The target is a GNAT family acetyltransferase from Actinomadura madurae.

Target sequence: MSPASPHFCFVADADGGPVGFVTGMVGPIGLFENRAGRIEDLFVLPAHRRRGLATELVDAAVAELGRRGVVVYNVEVPHDWRAGLAFWRRRRHWKQDAVVFSRYD

Starting antibody Fv, with heavy (HC) and light (LC) chains each numbered sequentially: VH: QVQLVQSGAEVKKPGSSVKVSCKASGGTSDNYILSWVRQAPGQGLEWMGRILVSKDLTNYAQKFQGRVTITADKSTSTAYMELSSLRSEDTAVYYCARQELSDKRVYELPMIVVWGQGTAVTVSS VL: DIQMTQSPSSLSASVGDRVTITCRASQSVHVFLSWYQQKPGKAPKLLIYAASTLQSGVPSRFSGSGSGTDFTLTITSLQPEDFATYYCQQYFTKVYTFGQGTKVEIK

Backbone model:
């Protein structure tokens, strides 16, 4: 039990082996102080895709963020990741809301 | 709280087999993984294999494939590891370790791992 | 089987020191890596799982980081009870593997 951790991880299991996971956090993200939630990583092994696991993982992460009292839910999707964009665009209640510009030094 | 109690120390001759037991008490589910791990004197931990008890599915480290057999008896809450064709380098302490799983396909990742006390196996002429 | 390589194999440190142990996997294990502590004559004790999640009852001076192939265990203020051997273990595949261990000794 780690009551101070802003992070969480959910795993999808097949026969005692991890086949996917989702991570996320609550914290001061943009204008929403400590009431914003973000889904950070979402991964499903290729052989286990198209079985609804990504949806189950996201649903678990959203439920956890809700339990933590967030008022906004964010995910950042790489602009050139077509499958990820398609996945998130199909989800109800999610809106493409902003563009992120990054600088790498 | 689950507790694991292993069978007692054994002295074996080369070429024979040993069967070590690991009995659980306090568990309420058959949805767990039971692993066997050994440690030769002065050496590191060496994972041997596991069984997913609810489905009777086993996986073995390549080094032990063909010599190790892991089984479980749900009615007695006891797992077994049998190692055949014993050699002196098989002299080690053998541990069982139990990892609880969730009944859900997707779950938050709390990991509960319980270890047995270890079973010394000595292989000598 | 996935190979796990720890560094260093041993180290000497004083009480109060910051200690760092690394573990490298031969292929990605994503976040599915655990750290164990073992004292002589005792069964191993789980410290950290999912690379960075501290097990209940483990002191906060222990922390883990990394994902993929490179992982680190850190003890921020070494205590007398922390002199032990530490192992990483991957559990991404159904054939688990331990690193060879790192012995932390009193200087």
């Amino acid at each position: 039990m780690s009551p101070a951790s802003p992070h969480f991880c959910f795993v999808a299991d097949a026969d005692g082996g991890p086949v996917g996971f989702v991570t996320g956090m609550v914290g001061p993200i943009g204008l929403f102080e400590n009431r914003a939630g973000r889904i950070e990583d979402l991964f499903v092994l290729p052989a286990h895709r198209r079985r609804g696991l990504a949806t189950e993982l996201v649903d678990a992460a959203v439920a956890e963020l809700g339990r933590r009292g967030v008022v906004v839910y964010n995910v950042e999707v790489p602009h050139d990741w077509r499958a990820g964009l398609a996945f998130w665009r199909r989800r109800r209640h999610w809106k493409q809301d902003a563009v992120v510009f990054s600088r790498y030094d | 709280q689950v507790q694991l109690v292993q069978s007692g120390a054994e002295v074996k001759k080369p070429g024979s087999s040993v069967k070590v037991s690991c009995k659980a008490s306090g568990g309420t589910s058959d949805n767990y993984i039971l692993s066997w791990v050994r440690q030769a004197p002065g050496q590191g931990l060496e994972w041997m294999g596991r069984i997913l008890v609810s489905k009777d599915l086993t996986n073995y480290a390549q080094k032990f494939q063909g010599r190790v057999t892991i089984t479980a008896d749900k009615s007695t809450s006891t797992a077994y590891m049998e190692l055949s064709s014993l050699r002196s380098e098989d002299t080690a302490v053998y541990y069982c370790a139990r990892q609880e799983l969730s009944d859900k396909r997707v779950y938050e990742l709390p990991m509960i791992v319980v270890w047995g006390q270890g079973t010394a196996v000595t292989v000598s002429s | 089987d996935i190979q796990m390589t720890q560094s260093p194999s041993s180290l000497s440190a004083s009480v109060g020191d910051r200690v760092t142990i690394t573990c490298r996997a031969s292929q990605s294990v994503h976040v599915f890596l655990s750290w164990y502590q073992q004292k002589p004559g005792k069964a191993p004790k789980l410290l950290i799982y999912a690379a960075s999640t501290l097990q209940s009852g483990v002191p906060s001076r222990f922390s883990g980081s990394g994902s993929g192939t490179d992982f680190t265990l850190t003890i921020t203020s070494l205590q007398p009870e922390d002199f032990a051997t530490y192992y990483c273990q991957q559990y991404f595949t159904k054939v688990y593997t331990f690193g060879q261990g790192t012995k932390v000794e009193i200087k």

All structures and binding outcomes here are computed predictions, and none has been measured.

## Candidate 1

HC Leu52Lys and LC His30Asn replace a leucine lying against target Asp15 and a histidine touching target Phe21 and Phe43. When they enter the parent sequence, predicted binding is greatly weakened. No reliable complex emerges, so the cause cannot be traced.

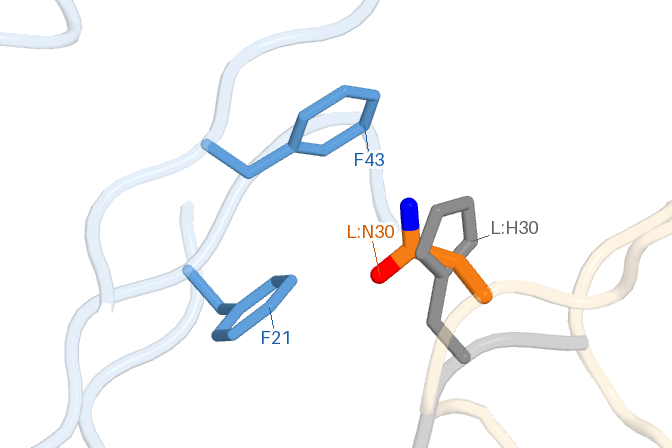
LC His30Asn near target Phe21 and Phe43, with the old side chain gray, the new one orange and target residues blue. Throughout, dashed lines are the polar contacts of just the one model drawn; only those that persist from model to model count as bonds in the text.

## Candidate 2

HC Val106Ser accompanies LC His30Tyr. The valine, in CDR-H3, sits against target Ala12 and the helix residues Glu56 and Leu57, while the histidine meets target Phe21 and Phe43. The computed outcome is strongly negative for binding. The binding mode is uncertain, though serine may suit the valine's largely nonpolar site poorly.

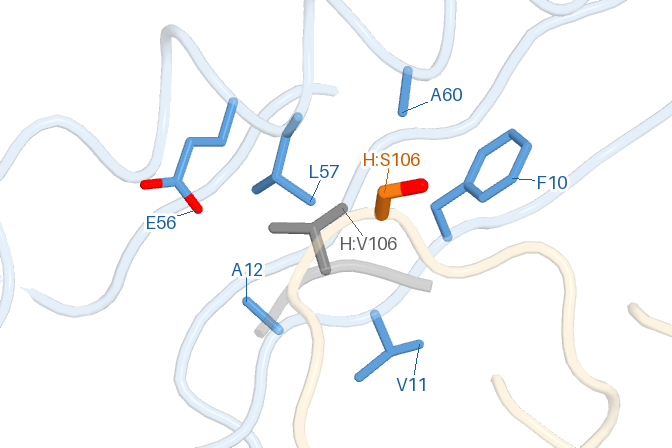
HC Val106Ser with target Ala12, Glu56 and Leu57.

## Candidate 3

HC Leu52Thr joins LC Phe32Val/Ser56Leu. The leucine contacts target Asp15, the phenylalanine covers target Val11, Pro18 and Phe21, and the serine grazes target Met1. With these substitutions, the antibody is expected to bind less tightly. HC Thr52 and LC Val32 make only faint contacts and LC Leu56 none that persists, suggesting that the two smaller side chains leave surface uncovered.

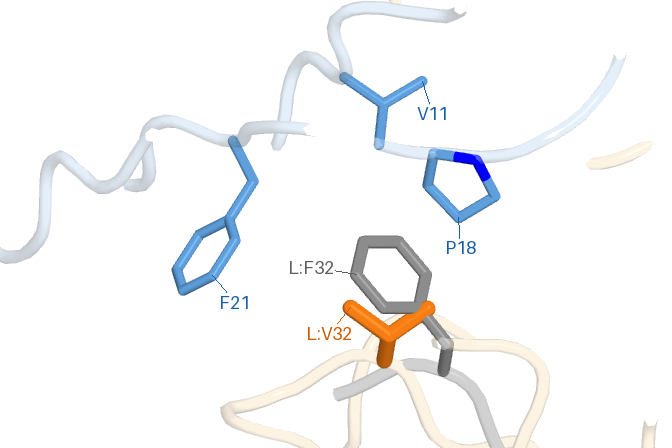
LC Phe32Val with target Val11, Pro18 and Phe21.

## Candidate 4

HC Glu108Leu is combined with LC Ser52Lys/Thr53Ile. The glutamate rests on target Phe10, close to the similarly charged target Glu64, and neither CDR-L2 residue has a lasting contact. This variant is predicted to bind better and becomes the parent sequence.

HC Leu108 keeps the Phe10 contact without the charge. LC Lys52 meets target His7 and forms a salt bridge with target Glu40, while LC Ile53 lies against target His7 and Phe8. Relieved repulsion, a new ion pair and added nonpolar contact may all contribute.

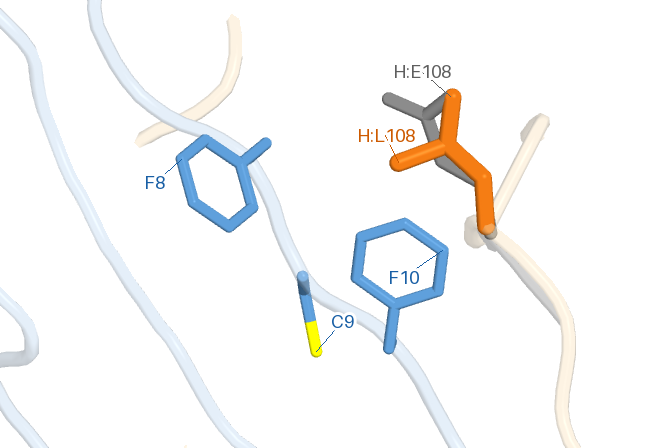
HC Glu108Leu with target Phe8, Cys9 and Phe10.

## Candidate 5

HC Arg50Ile/Tyr107Asp comes with LC Phe32Tyr. The arginine hydrogen-bonds to the backbone of target Asp15 and Gly16. The tyrosine pairs its backbone with target Val11 and touches Asp13, and the phenylalanine covers target Val11, Pro18 and Phe21. As a variant of the parent sequence, this is a far weaker predicted binder. It cannot be placed reliably, but isoleucine lacks arginine's side-chain donors, and aspartate could repel target Asp13.

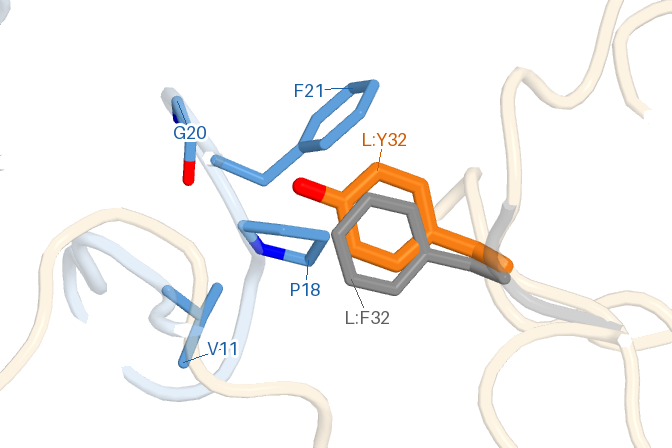
LC Phe32Tyr, laid onto the parent's pose, with target Val11, Pro18 and Phe21.

## Candidate 6

HC Arg105Thr is tested with LC Phe32Thr/Lys94Ile. The arginine forms a salt bridge with target Glu56, touches Leu53 and hydrogen-bonds to the backbones of Asp13 and Arg51. The phenylalanine covers target Val11, Pro18 and Phe21, and the lysine meets target Asp15 and Gly17. Engineered into the parent sequence, the substitutions sharply loosen modelled binding.

HC Thr105 retains only the backbone bond to Asp13, LC Thr32 reaches only Phe21, and LC Ile94 disengages. The shorter side chains apparently cannot span the same distances.

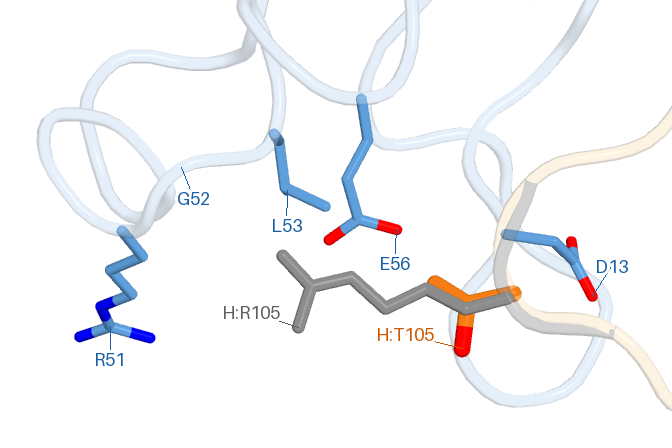
HC Arg105Thr with target Asp13, Arg51, Leu53 and Glu56.

## Candidate 7

HC Gln99Arg/Glu100Asp alters two CDR-H3 residues without persistent target contacts. When the pair is introduced, predicted binding improves, and both substitutions are carried forward. HC Arg99 just brushes target Gly16, and HC Asp100 makes no steady contact. HC Tyr107 gains a hydrogen bond to target Asp13, while HC Arg105 loses one and HC Val106 leaves target Ala12. These shifts do not clearly explain the gain.

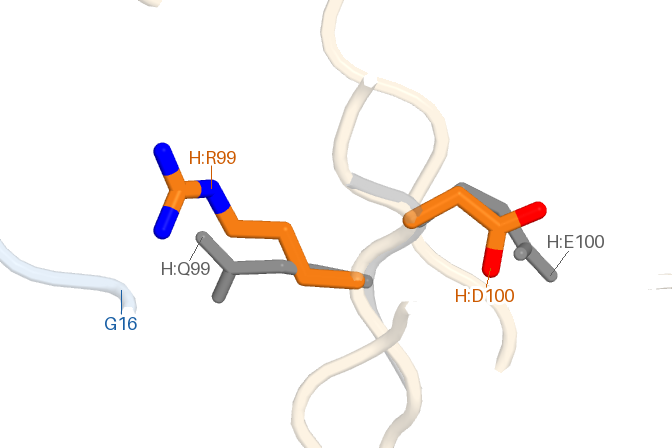
HC Gln99Arg/Glu100Asp with target Gly16.

## Candidate 8

HC Arg105His/Leu109Pro is paired with LC Phe92Asn. The arginine engages target Arg51, Leu53 and Glu56, the leucine touches target Val11 and bonds backbone to backbone with Cys9, and the phenylalanine skims target Pro18 and Leu45. Against the parent sequence, the computed effect on binding is strongly negative.

HC His105 keeps only a hydrogen bond to Glu56, and LC Asn92 only grazes Pro18. HC Pro109 loses the bond to Cys9, probably because proline has no amide hydrogen to donate to the target strand.

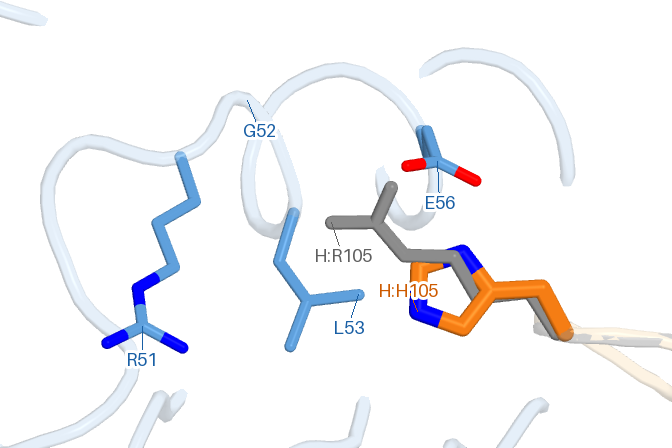
HC Arg105His with target Arg51, Leu53 and Glu56.

## Candidate 9

HC Leu57Lys accompanies LC His30Asn/Lys52Glu. The leucine touches target Asp15, the histidine target Phe21 and Phe43, and the lysine target His7 and Glu40. With these changes, the antibody is expected to bind much less tightly. HC Lys57 gains a salt bridge to Asp15, and LC Asn30 keeps both aromatic contacts. The likeliest liability is LC Glu52, which turns attraction to Glu40 into repulsion.

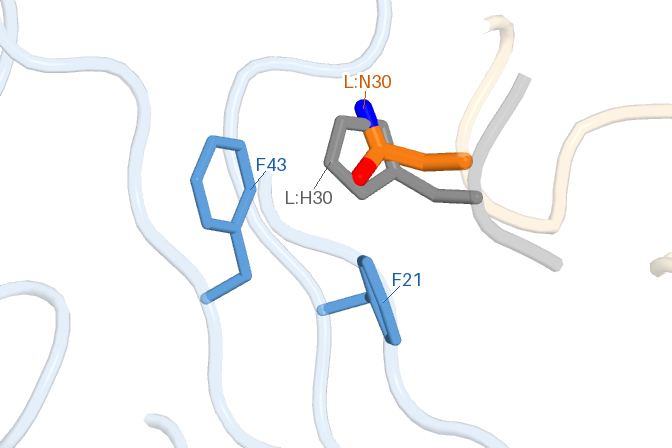
LC His30Asn with target Phe21 and Phe43.

## Candidate 10

HC Arg99Glu/Leu108Glu joins LC Lys52Ser, replacing residues that respectively brush target Gly16, cover target Phe10 and pair with target Glu40. This variant is predicted to bind far worse. HC Glu99 has no lasting contact, HC Glu108 again approaches target Glu64, and LC Ser52 forfeits the salt bridge. Each change makes the antibody more negative, which plausibly disfavors this acidic surface.

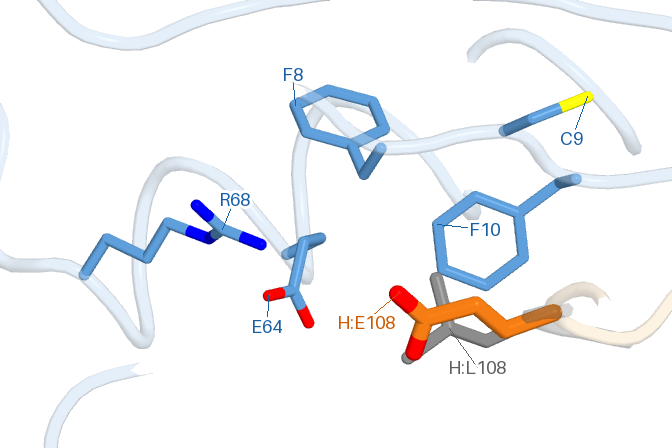
HC Leu108Glu with target Phe10, Glu64 and Arg68.

## Candidate 11

HC Leu52Tyr/Leu108Ser replaces the leucines against target Asp15 and Phe10, respectively. Relative to the parent sequence, it is a weaker predicted binder. HC Tyr52 touches target Asp15 and Gly16, while HC Ser108 stays by Phe10 and hydrogen-bonds to the backbone of target Cys9. However, HC Leu109 loses its hold on target Cys9 and Val11, so disturbed strand pairing may outweigh the additions.

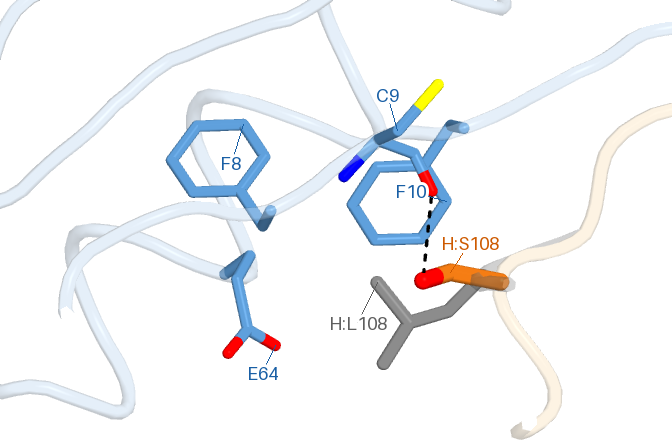
HC Leu108Ser with target Cys9, Phe10 and Glu64.

## Candidate 12

HC Arg105Ser comes with LC Ile53Leu. The arginine engages target Arg51, Leu53 and Glu56, and the isoleucine target His7 and Phe8. Built into the parent sequence, the pair loosens modelled binding. LC Leu53 preserves both contacts, whereas HC Ser105 offers only a hydrogen bond to Glu56. As with threonine and histidine, the loss of arginine's reach and charge is a likely cause.

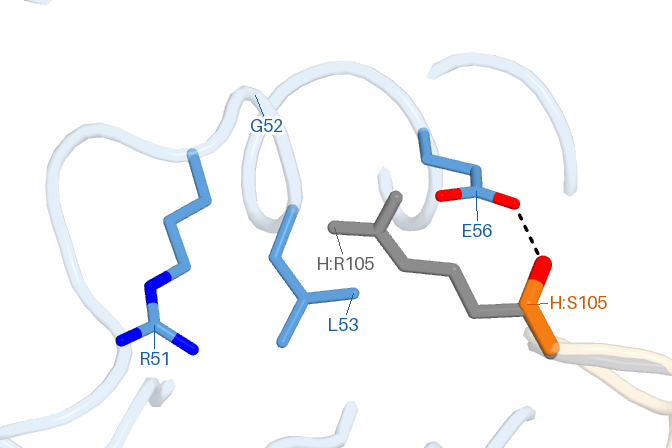
HC Arg105Ser with target Arg51, Leu53 and Glu56.

## Candidate 13

HC Asp100Glu/Lys104Arg/Leu108Glu changes two residues lacking steady contacts and the leucine on target Phe10. When these are introduced, predicted binding is weakened. The two conservative replacements still form no stable contact. HC Glu108 keeps Phe10 but sits near target Glu64, again pointing to charge repulsion.

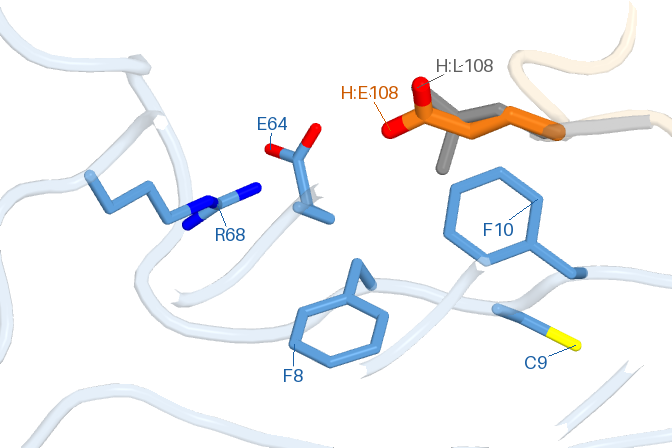
HC Leu108Glu with target Phe8, Phe10 and Glu64.

## Candidate 14

HC Asp103Asn/Met111Arg is combined with LC Tyr91Arg. Of the original residues, only the tyrosine reaches the target, grazing Pro18. The computed outcome is positive for binding, and this becomes the parent sequence.

The new side chains add no contacts. Elsewhere, HC Arg105 regains its backbone bond to target Asp13, HC Val106 returns to target Ala12 and LC Phe92 to target Leu45, while LC Val31 leaves target Thr23. Greater positive charge or better loop positioning may help, but neither is established.

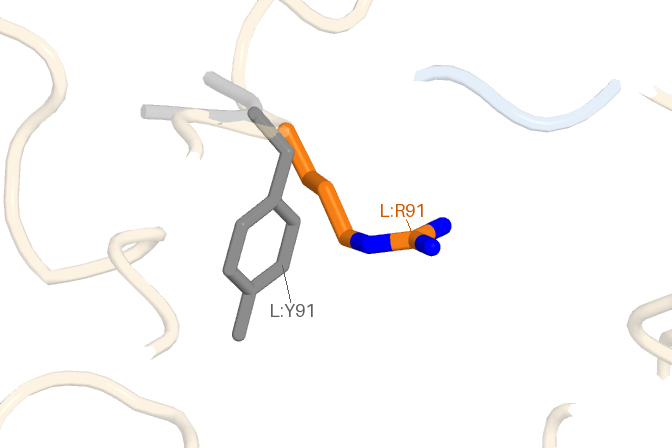
LC Tyr91Arg, with no target residue near enough to be drawn.

## Candidate 15

HC Lys55Tyr/Val106Leu replaces a lysine salt-bridged to target Asp15 and a valine set among target Phe10, Ala12, Glu56 and Leu57. With this pair, much looser binding is expected. HC Tyr55 only skims Asp15, HC Leu106 loses Phe10, and HC Arg105 releases the backbone of target Arg51. Both the missing ion pair and a poorer fit of the larger leucine could be responsible.

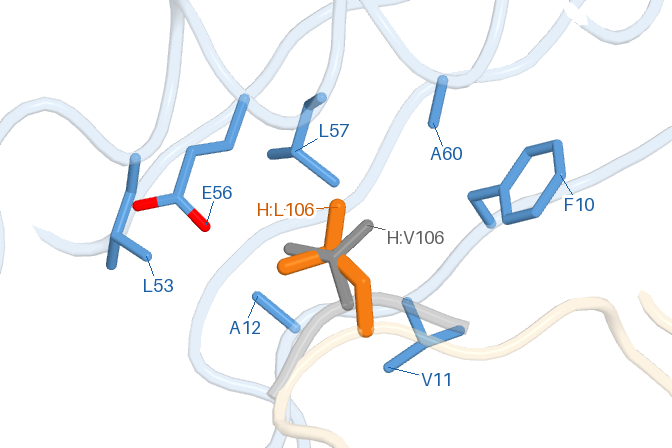
HC Val106Leu with target Phe10, Ala12, Glu56 and Leu57.

## Candidate 16

HC Leu57Phe accompanies LC Ile53Val. The leucine now only brushes target Asp15, and the isoleucine contacts target His7, Phe8 and Cys9. This variant is predicted to bind about as well as the parent sequence, which is retained. HC Phe57 meets Asp15 more fully, and the backbone of LC Leu54 bonds to target Ser5. LC Val53 loses Cys9 and LC Lys94 loses Asp15, so gains and losses may cancel.

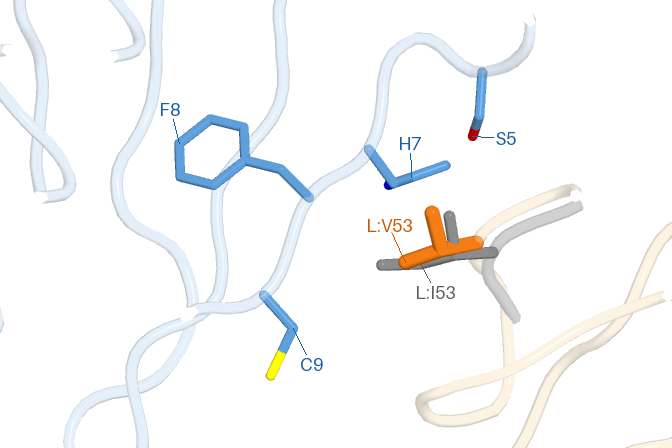
LC Ile53Val with target His7, Phe8 and Cys9.

## The resulting design

Candidate 14 is the best overall, with a confidently modelled interface and far better predicted binding than the starting antibody. It carries HC Gln99Arg/Glu100Asp/Asp103Asn/Glu108Leu/Met111Arg and LC Ser52Lys/Thr53Ile/Tyr91Arg.

Final sequence: VH: QVQLVQSGAEVKKPGSSVKVSCKASGGTSDNYILSWVRQAPGQGLEWMGRILVSKDLTNYAQKFQGRVTITADKSTSTAYMELSSLRSEDTAVYYCARRDLSNKRVYLLPRIVVWGQGTAVTVSS VL: DIQMTQSPSSLSASVGDRVTITCRASQSVHVFLSWYQQKPGKAPKLLIYAAKILQSGVPSRFSGSGSGTDFTLTITSLQPEDFATYYCQQRFTKVYTFGQGTKVEIK

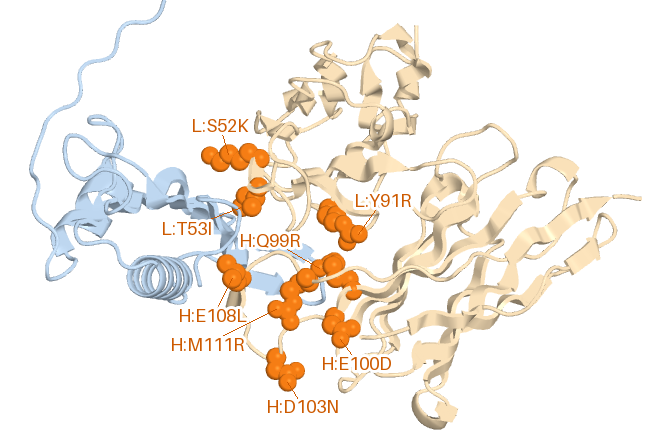
The final complex, with the target pale blue, the antibody pale orange and substituted side chains as orange spheres.

## What the target favors

Because substitutions were made in groups, preferences at individual positions remain inferences. The predictions favor a CDR-H3 paired with the target strand from Cys9 to Asp13 through the backbones of HC Arg105, Tyr107 and Leu109. HC 105 suits a long cation reaching target Glu56, HC 106 a compact valine between strand and helix, and HC 108 an uncharged, nonpolar side chain over target Phe10.

Around this core, they favor HC Arg50 and Lys55 at the target's Asp15–Gly16 loop, LC Phe32 over target Val11, Pro18 and Phe21, a cation at LC 52 facing target Glu40, and a branched aliphatic residue at LC 53 against target His7 and Phe8. They disfavor acidic side chains near target Glu40 or Glu64, proline at HC 109, and smaller residues at HC 105 or LC 32.